The target is the protein component of ribonuclease P, the enzyme that trims precursor tRNAs, from an unclassified member of the Enterobacteriaceae.

Target sequence: MFSFNLTKNKRLITSDFNLIFKKSNKLNNLYFTILNKKNKIQYSRIGIIISKKIVRKIYIRNRFKRIIREYFRLNQYYFLNRDYIIILNNKNVLKINTFYFKRYLKNIWSSFKKKI

Starting nanobody sequence: QVQLQESGGGLVQAGGSLRLSCAASGSIRIMVFAGWYRQAPGKEREQVAGILGHDHTEYADSVKGRFTISRDNDTVYLQMNSLKPEDTAVYYCAALFAEDPDDEDADSYWGQGTQVTVSS

Predicted starting complex, target first:
């Protein structure tokens, strides 16, 4: 039985961030940057970084974090097993609605989908 | 709170070299991104170079091949070679820090700037 819960072990900690920032693969789209690195475990992990200067209101940042976590939680077993850091540092993200936000979020991960 | 301090600016003849440094101090955790920016009189501030993490660099077309950004721990460098009078500007360091990865937030900070003047 698959678990779609986002447990604490699927979140990156400081040492994981440091390893990924030392050397990783990078992709961008219009709103997101994703860093990624092979890991030695049987599941994917996620880190999120949102610039407070870009998204100044905490309730908006919290809403974006929830959308990103929910997308990862529901799709995590379809991605290649890697550590991912998703970075939101583009103010134009405030100009799009949730539908387009989710579309670009799907897009940035599309290259990492496993073949079924 | 993080503070950024630039150094290494000055007057140099065209064709010369300078190396700028930007040291971060204070309560820092992870430098996510750092960049060098410049502002010439009457112009808008522009990004000259950036580094994401330790290994992903980017450069403005006007400096590509002449300038190199690098990073050692929480110090960021800009090696400027083959300097031209058009490179005359105040150079600023800016960086984005993730102070607590569990918060998933990051904040950005700017240095005060250092003058680079290239004489013909």
């Amino acid at each position: 039985m698959f678990s779609f819960n986002l447990t604490k072990n699927k979140r990156l900690i400081t040492s994981d961030f440091n390893l990924i920032f030392k050397k990783s693969n990078k992709l961008n789209n219009l709103y997101f940057t994703i860093l990624n690195k092979k890991n030695k475990i049987q599941y994917s992990r996620i880190g999120i970084i949102i610039s407070k200067k870009i998204v100044r209101k905490i309730y908006i940042r919290n809403r974006f974090k929830r959308i990103i976590r929910e997308y990862f939680r529901l799709n995590q077993y379809y991605f290649l097993n890697r550590d991912y850091i998703i970075i939101l540092n583009n103010k134009n993200v405030l100009k799009i609605n949730t539908f387009y936000f989710k579309r670009y979020l799907k897009n940035i991960w599309s290259s990492f989908k496993k073949k079924i | 709170q993080v503070q950024l301090q630039e150094s290494g600016g000055g007057l140099v003849q065209a064709g010369g070299s300078l190396r700028l440094s930007c040291a971060a101090s204070g309560s820092i955790r992870i430098m996510v991104f750092a960049g060098w920016y410049r502002q010439a009189p009457g112009k808008e501030r522009e990004q000259v170079a950036g580094i994401l993490g330790h290994d992903h660099t980017e450069y403005a077309d006007s400096v590509k091949g002449r300038f190199t950004i690098s990073r050692d721990n929480d110090t960021v460098y800009l090696q400027m070679n083959s300097l031209k009078p058009e490179d005359t500007a105040v150079y600023y360091c800016a960086a984005l820090f993730a102070e607590d990865p569990d918060d998933e937030d990051a904040d950005s900070y700017w240095g005060q700037g250092t003058q680079v003047t290239v004489s013909s």

Numbering runs sequentially along each chain, without an antibody scheme. The target site combines a helical face (T14, F17, F21), strand residues including I48 to S51, and basic residues such as R11, K52, K53, R61, K65 and R69. All structures and binding effects here are predictions from modelled interfaces, not measurements.

Mutations are always in the binder. Each mutant is compared with its parent, the best design so far, and replaces it only by ranking higher.

## Mutant 1

Binder D55 in CDR2 rests against target K23 and hydrogen-bonds to the backbone of target S24, while A98 in CDR3 just grazes target I49. Is binding better after D55E and A98L, or not?

Result: Better, the prediction says, and this mutant becomes the parent. E55 keeps the aspartate's contacts, and L98 reaches target F17 and I49. Leucine probably fills hydrophobic space that alanine leaves open, though neither mutation is tested alone.

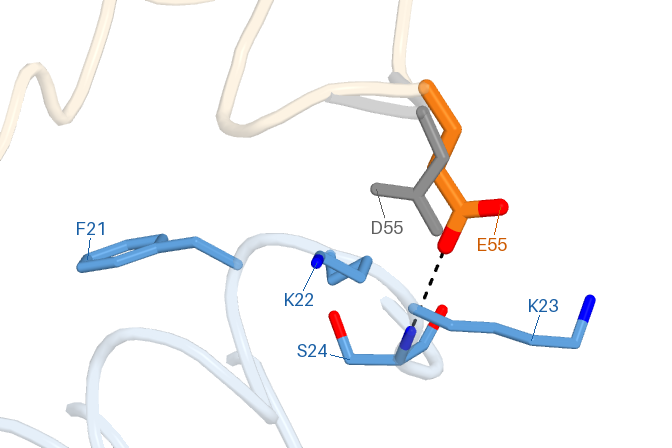
D55E beside target F21, K22, K23 and S24, with the old side chain gray, the new one orange and target residues blue. These views use one predicted model apiece and draw its polar contacts as dashes; the discussion ignores those that don't recur across predictions.

## Mutant 2

Binder G53 in CDR2 skims target F21, and L98 lies against target F17 and I49. How should the mutant with G53R and L98I rank against the parent?

Result: Far below it in predicted binding, with no reliable pose. Arginine may crowd the glycine position and add unwelcome charge near target lysines, but isoleucine's different branching could also matter.

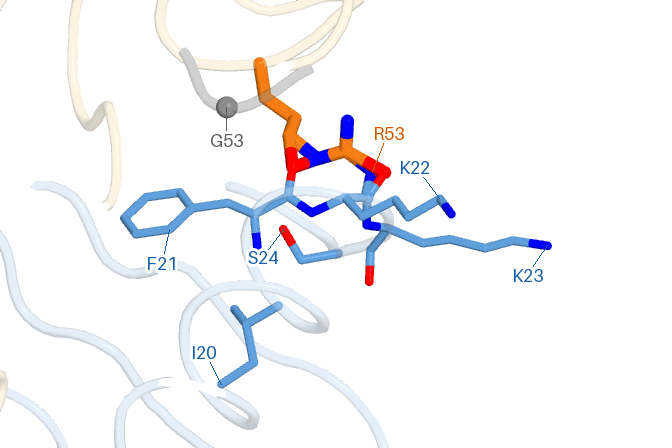
G53R beside target I20, F21, K22, K23 and S24.

## Mutant 3

Binder M31 in CDR1 has no steady contact, and H54 in CDR2 touches target F21 and K22, with a backbone bond to F21. In CDR3, P101 meets target T14 and F17, and the D103 backbone bonds to target K65. Would you expect M31L, H54Y, P101V and D103T to destabilise the complex?

Result: No, the complex is predicted to be stabilised, and all four mutations pass into the new parent. L31 now brushes target F21, the other three keep their partners, and binder H56 gains a hydrogen bond to target S24. A closer fit on the helical face is plausible, but the contacts change too little to assign credit.

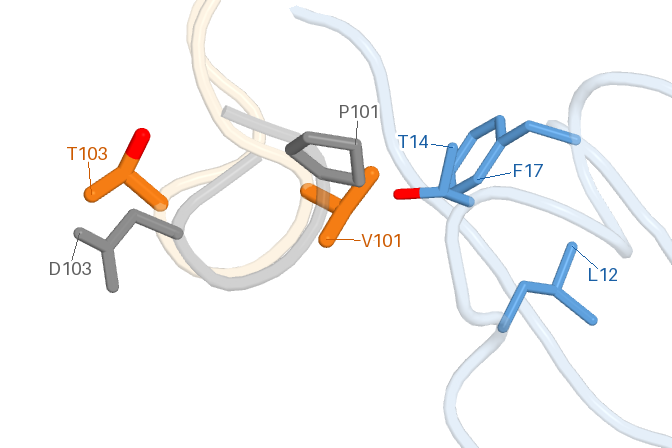
P101V and D103T with target L12, T14 and F17.

## Mutant 4

Binder I30 in CDR1 covers target T14, F17 and F21. Y54 meets target F21 and K22, L98 touches target F17, and the S108 backbone in CDR3 bonds to target K53. What is the effect of I30V, Y54K, L98S and S108D on binding?

Result: Negative, and strongly so in the prediction. No dependable pose emerges. Three side chains on the helical face become smaller or more polar together, which probably strips away hydrophobic contact.

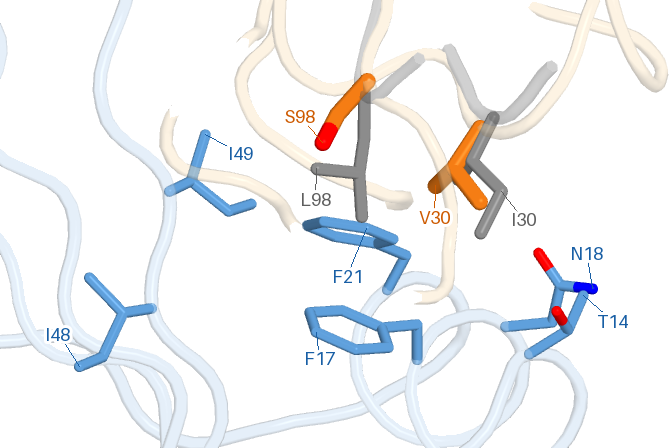
I30V and L98S laid onto the parent's pose, with target T14, F17, N18, F21, I48 and I49.

## Mutant 5

Binder E99 in CDR3 forms a salt bridge with target K52, and V101 sits against target T14 and F17. Do E99P and V101I undermine what the parent does well?

Result: Yes, predicted binding is weaker. P99 has no steady contact, and I101 trades target F17 for I13. Binder D107 switches its salt bridge from target K53 to K52. The lost charge, proline's rigidity or the displaced hydrophobic contact could each contribute.

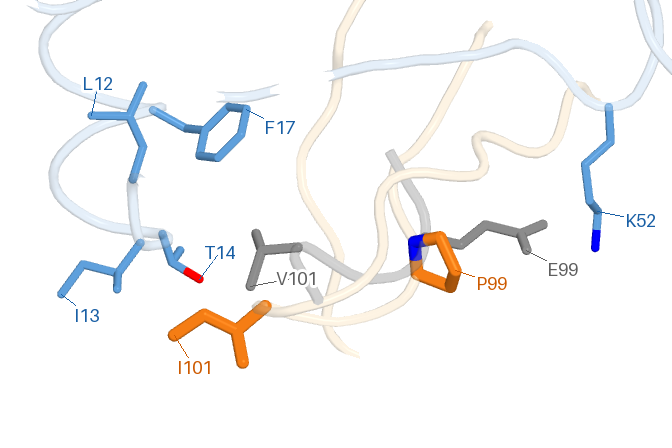
V101I and E99P with target L12, I13, T14, F17 and K52.

## Mutant 6

In CDR3, binder D102 and T103 use their backbones to hydrogen-bond to target R11 and K65, respectively. Is binding better after D102A and T103L, or not?

Result: Not better; predicted binding is about the same, so the parent stays. L103 keeps the bond to target K65, while A102 only grazes target R11. These side chains seem to matter little, at least in this pairing.

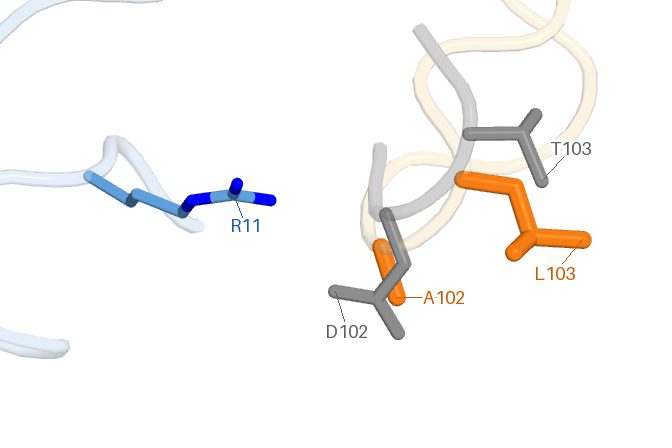
T103L and D102A with target R11.

## Mutant 7

Binder L31 brushes target F21, E55 touches target K23, and E55 and H56 in CDR2 hydrogen-bond to target S24. E104 in CDR3 forms salt bridges with target R11 and R69 and bonds to the backbone of target I48 and I50. Where should L31I, E55N, H56Q and E104V rank against the parent?

Result: Far below it, by prediction. V104 keeps the I50 backbone bond but loses the salt bridges and the I48 bond. N55 makes only glancing contacts, Q56 retains the bond to the target S24 backbone, and I31 changes little. Removing a carboxylate from between arginines is a likely cost, although CDR2 loosens too.

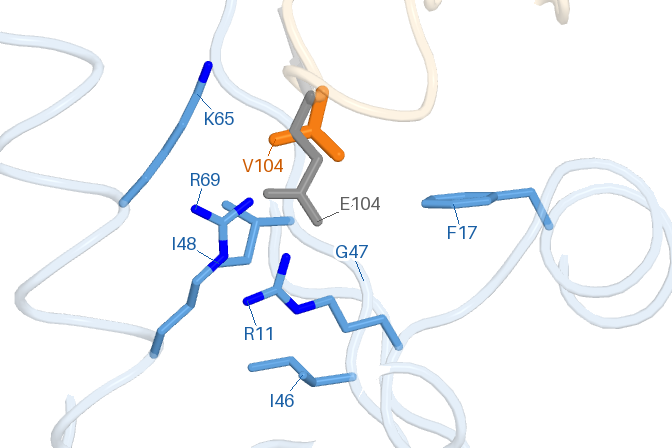
E104V with target R11, F17, I46, G47, I48, K65 and R69.

## Mutant 8

Binder L31 lies at the edge of target F21, and L98 rests on target F17. Would you expect L31D and L98V to destabilise the complex?

Result: Yes, the complex is predicted to be less stable. V98 touches target I49 instead of F17, and D31 still grazes target F21, while binder Y54 no longer lies against that residue. Valine may be too short for the job, and aspartate may suit an aromatic neighbour poorly.

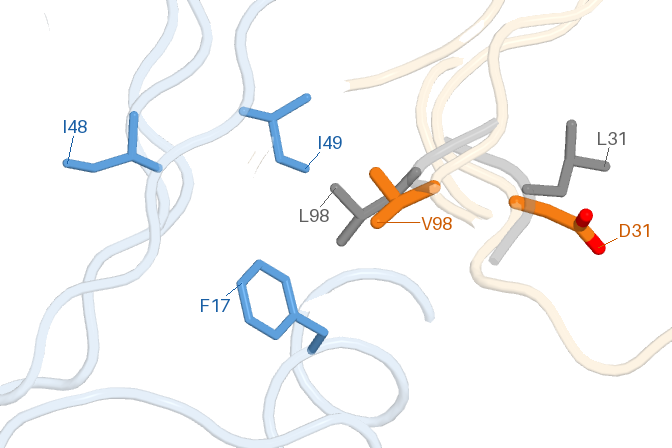
L98V and L31D with target F17, I48 and I49.

## Mutant 9

Binder I30 spans target T14, F17 and F21, with L31 and Y54 also at F21. D105 in CDR3 forms salt bridges with target R61 and K65. What effect do I30V, L31I, Y54F and D105Y have on binding?

Result: Negative, in the model. V30 reaches only target F21, and Y105 gives up the salt bridges to lean on target K52. I31 and F54 keep their contacts, so the shorter side chain at 30 and the lost charge at 105 are the likelier causes.

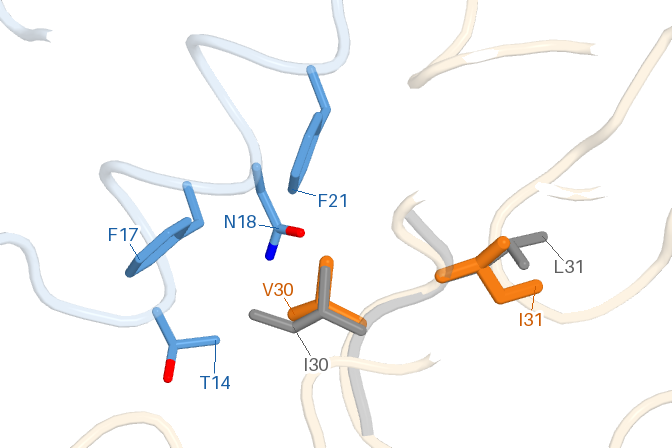
I30V and L31I with target T14, F17, N18 and F21.

## Mutant 10

Binder G53 skims target F21, while Y54 bonds to that residue's backbone and lies against it and target K22. Do G53D and Y54V undermine the parent's strengths?

Result: Yes, predicted binding falls sharply. D53 contacts target K23 and bonds to the target S24 backbone, which binder E55 and H56 now release. V54 loses target F21 and only grazes K22. The new contacts appear to come at the expense of the existing CDR2 arrangement.

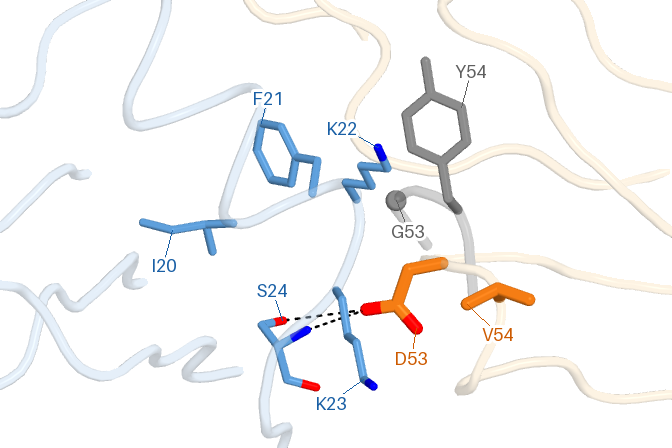
G53D and Y54V with target I20, F21, K22, K23 and S24.

## Mutant 11

Binder Y54 meets target F21 and K22, and A106 in CDR3 pairs its backbone with target I50 and K52. Is binding better after Y54R and A106G, or not?

Result: Not better; it is predicted to be worse. Both positions keep their contacts, which therefore do not explain the drop. Arginine may be repelled by target K22, or glycine may make the paired backbone too flexible.

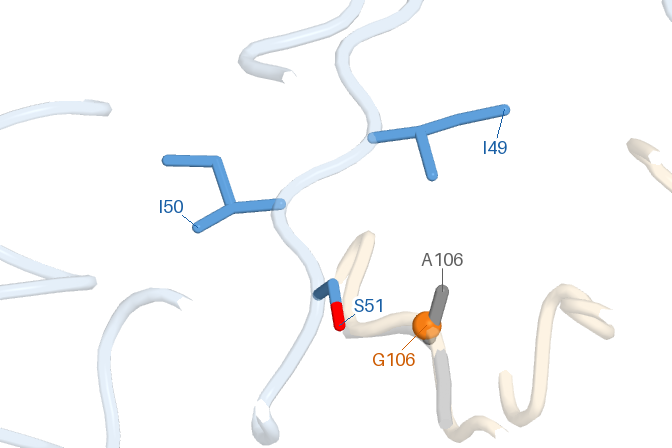
A106G with target I49, I50 and S51.

## Mutant 12

Binder I30 lies across target T14, F17 and F21, and G53 sits close to target F21. How should I30T with G53E rank against the parent?

Result: Far below it in predicted binding, and no trustworthy pose is found. Threonine brings a hydroxyl to a largely hydrophobic patch. Arginine, aspartate and glutamate at 53 all accompany large losses, suggesting a need for glycine's size or flexibility, though each comes with another mutation.

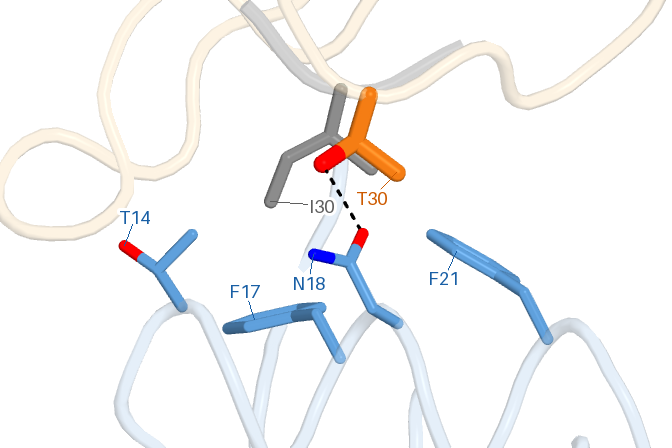
I30T with target T14, F17, N18 and F21.

## Mutant 13

Binder L52 in CDR2 nestles against target K26, L35 and I87, and L98 touches target F17. Would you expect L52F and L98P to destabilise the complex?

Result: Yes, the predicted destabilisation is large. F52 loses target L35, P98 has no steady contact, and binder V101 leaves target T14 and F17. Proline probably bends CDR3 away from the helix, and the phenyl ring may also fit less well than leucine.

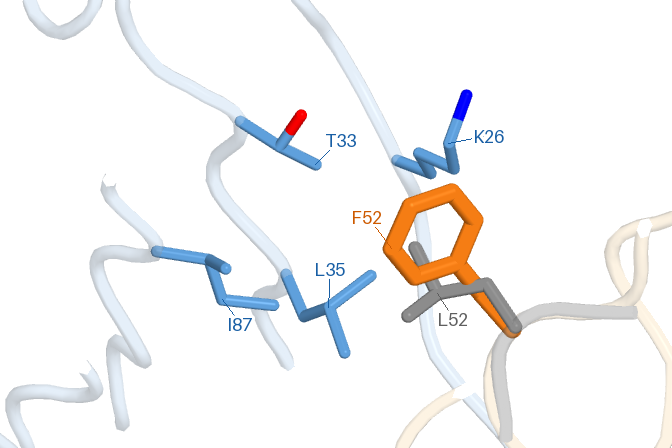
L52F with target K26, T33, L35 and I87.

## Mutant 14

The backbones of binder T103 and S108 hydrogen-bond to target K65 and K53, respectively. How do T103D and S108P affect binding?

Result: Negative, as modelled. D103 keeps its bond, but P108 merely rests against target K53, and binder D107 moves its salt bridge from target K53 to K52. Proline may distort this end of CDR3, though the return to aspartate at 103 could also contribute.

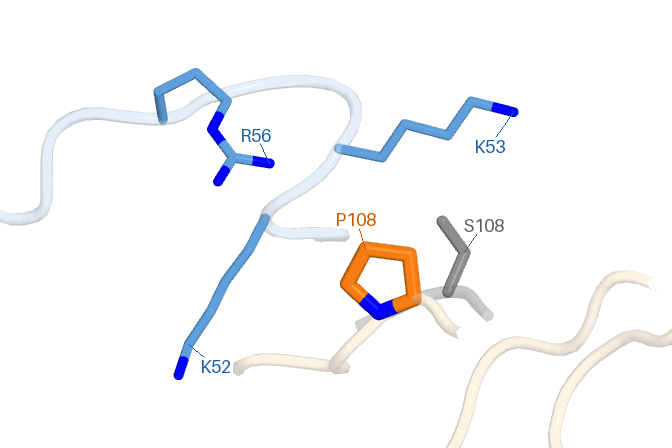
S108P with target K52, K53 and R56.

## Mutant 15

Binder H56 hydrogen-bonds to target S24 and touches target K26, while D105 pairs with target R61 and K65. Do H56I and D105G undermine what the parent does well?

Result: Yes, binding is expected to weaken. I56 keeps target K26 but loses the S24 bonds, and G105 only brushes target K65. Both mutations remove polar groups that had partners, so either could account for the decline.

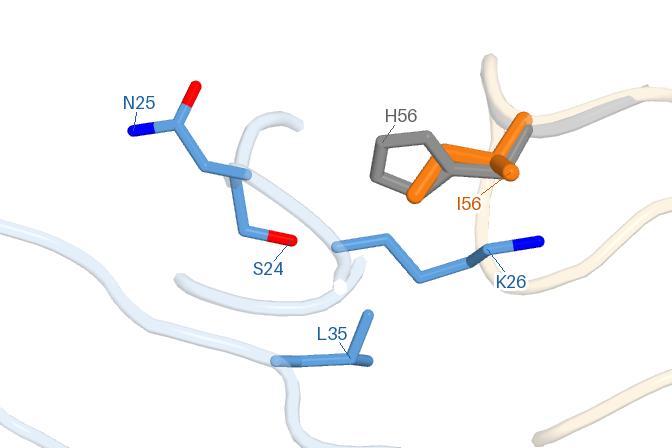
H56I with target S24, N25, K26 and L35.

## Mutant 16

Binder V101 rests on target T14 and F17, and A106 bonds to the backbone of target I50 and K52. Is binding better after V101K and A106I, or not?

Result: No, it is predicted to be much worse. I106 keeps its backbone bonds and adds contact with target I49 and S51. K101 finds no steady partner, and binder D102 and T103 lose their bonds to target R11 and K65. Lysine probably suits this hydrophobic spot on a basic target poorly, and isoleucine may crowd the loop.

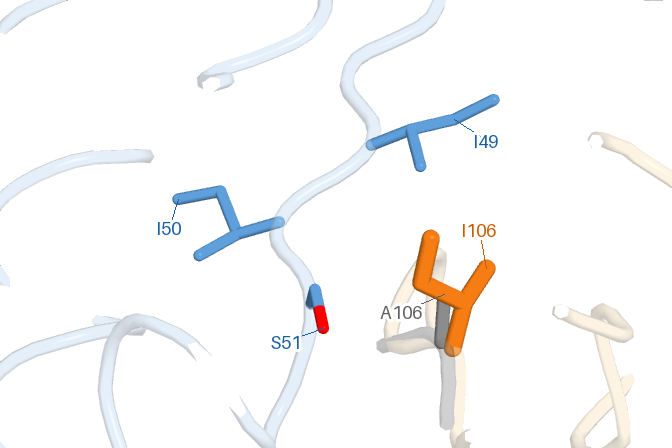
A106I with target I49, I50 and S51.

## Mutant 17

Binder L96 in CDR3 grazes target S51. E104 pairs with target R11 and R69, D105 with target R61 and K65, and A106 with the backbone of target I50 and K52. How should L96Q, E104V, D105Y and A106S rank against the parent?

Result: Far below it in predicted binding, and the pose shifts. V104 moves to target S51, K52 and R61, and Y105 to target I49 and S51. S106 loses steady contact, while Q96 stays peripheral. Without its salt bridges, this stretch probably slips out of register with the target strand.

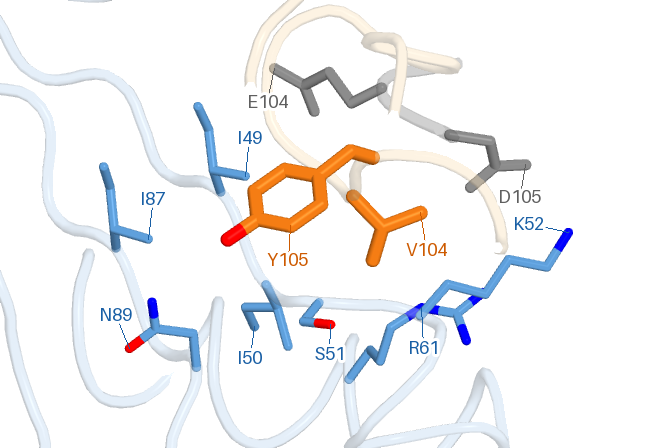
E104V and D105Y, with the parent laid onto the new pose, beside target I49, I50, S51, K52, R61, I87 and N89.

## What the predictions favor

The best design is mutant 3, carrying M31L, H54Y, D55E, A98L, P101V and D103T. It is predicted to bind far better than the starting nanobody, with a confidently modelled interface.

Final sequence: QVQLQESGGGLVQAGGSLRLSCAASGSIRILVFAGWYRQAPGKEREQVAGILGYEHTEYADSVKGRFTISRDNDTVYLQMNSLKPEDTAVYYCAALFLEDVDTEDADSYWGQGTQVTVSS

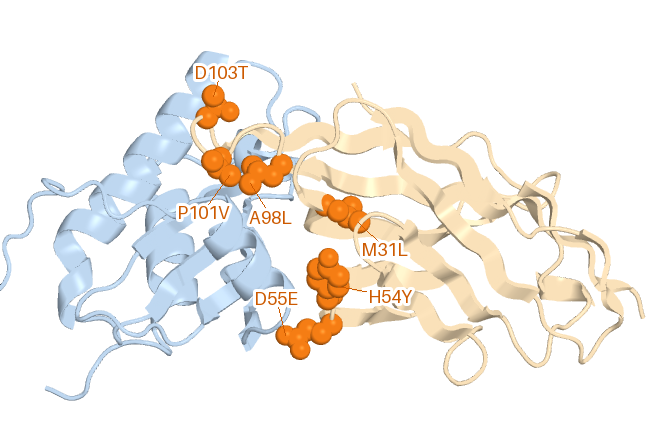
The final complex, with the target pale blue, the binder pale orange and side chains that differ from the start as orange spheres.

Because mutations always come in groups, individual preferences remain inferences. Against target T14, F17 and F21, the predictions favor hydrophobic side chains of the right reach: binder I30, L98 and V101, with Y54 alongside. In CDR2 they favor leucine at 52 against target L35 and I87, glycine at 53, and hydrogen-bonding E55 and H56 at target S24.

In CDR3 they favor acids facing the target's basic residues, especially binder E104 at target R11 and R69 and binder D105 at target R61 and K65, supported by E99 and D107. Alanine suits 106, where the backbone pairs with the target. Positions 102 and 103 look more tolerant.

The predictions argue against removing the acids at 104 and 105, shrinking or charging the hydrophobic contacts, adding a side chain at 53, placing lysine or arginine at 54, and introducing proline at 98, 99 or 108.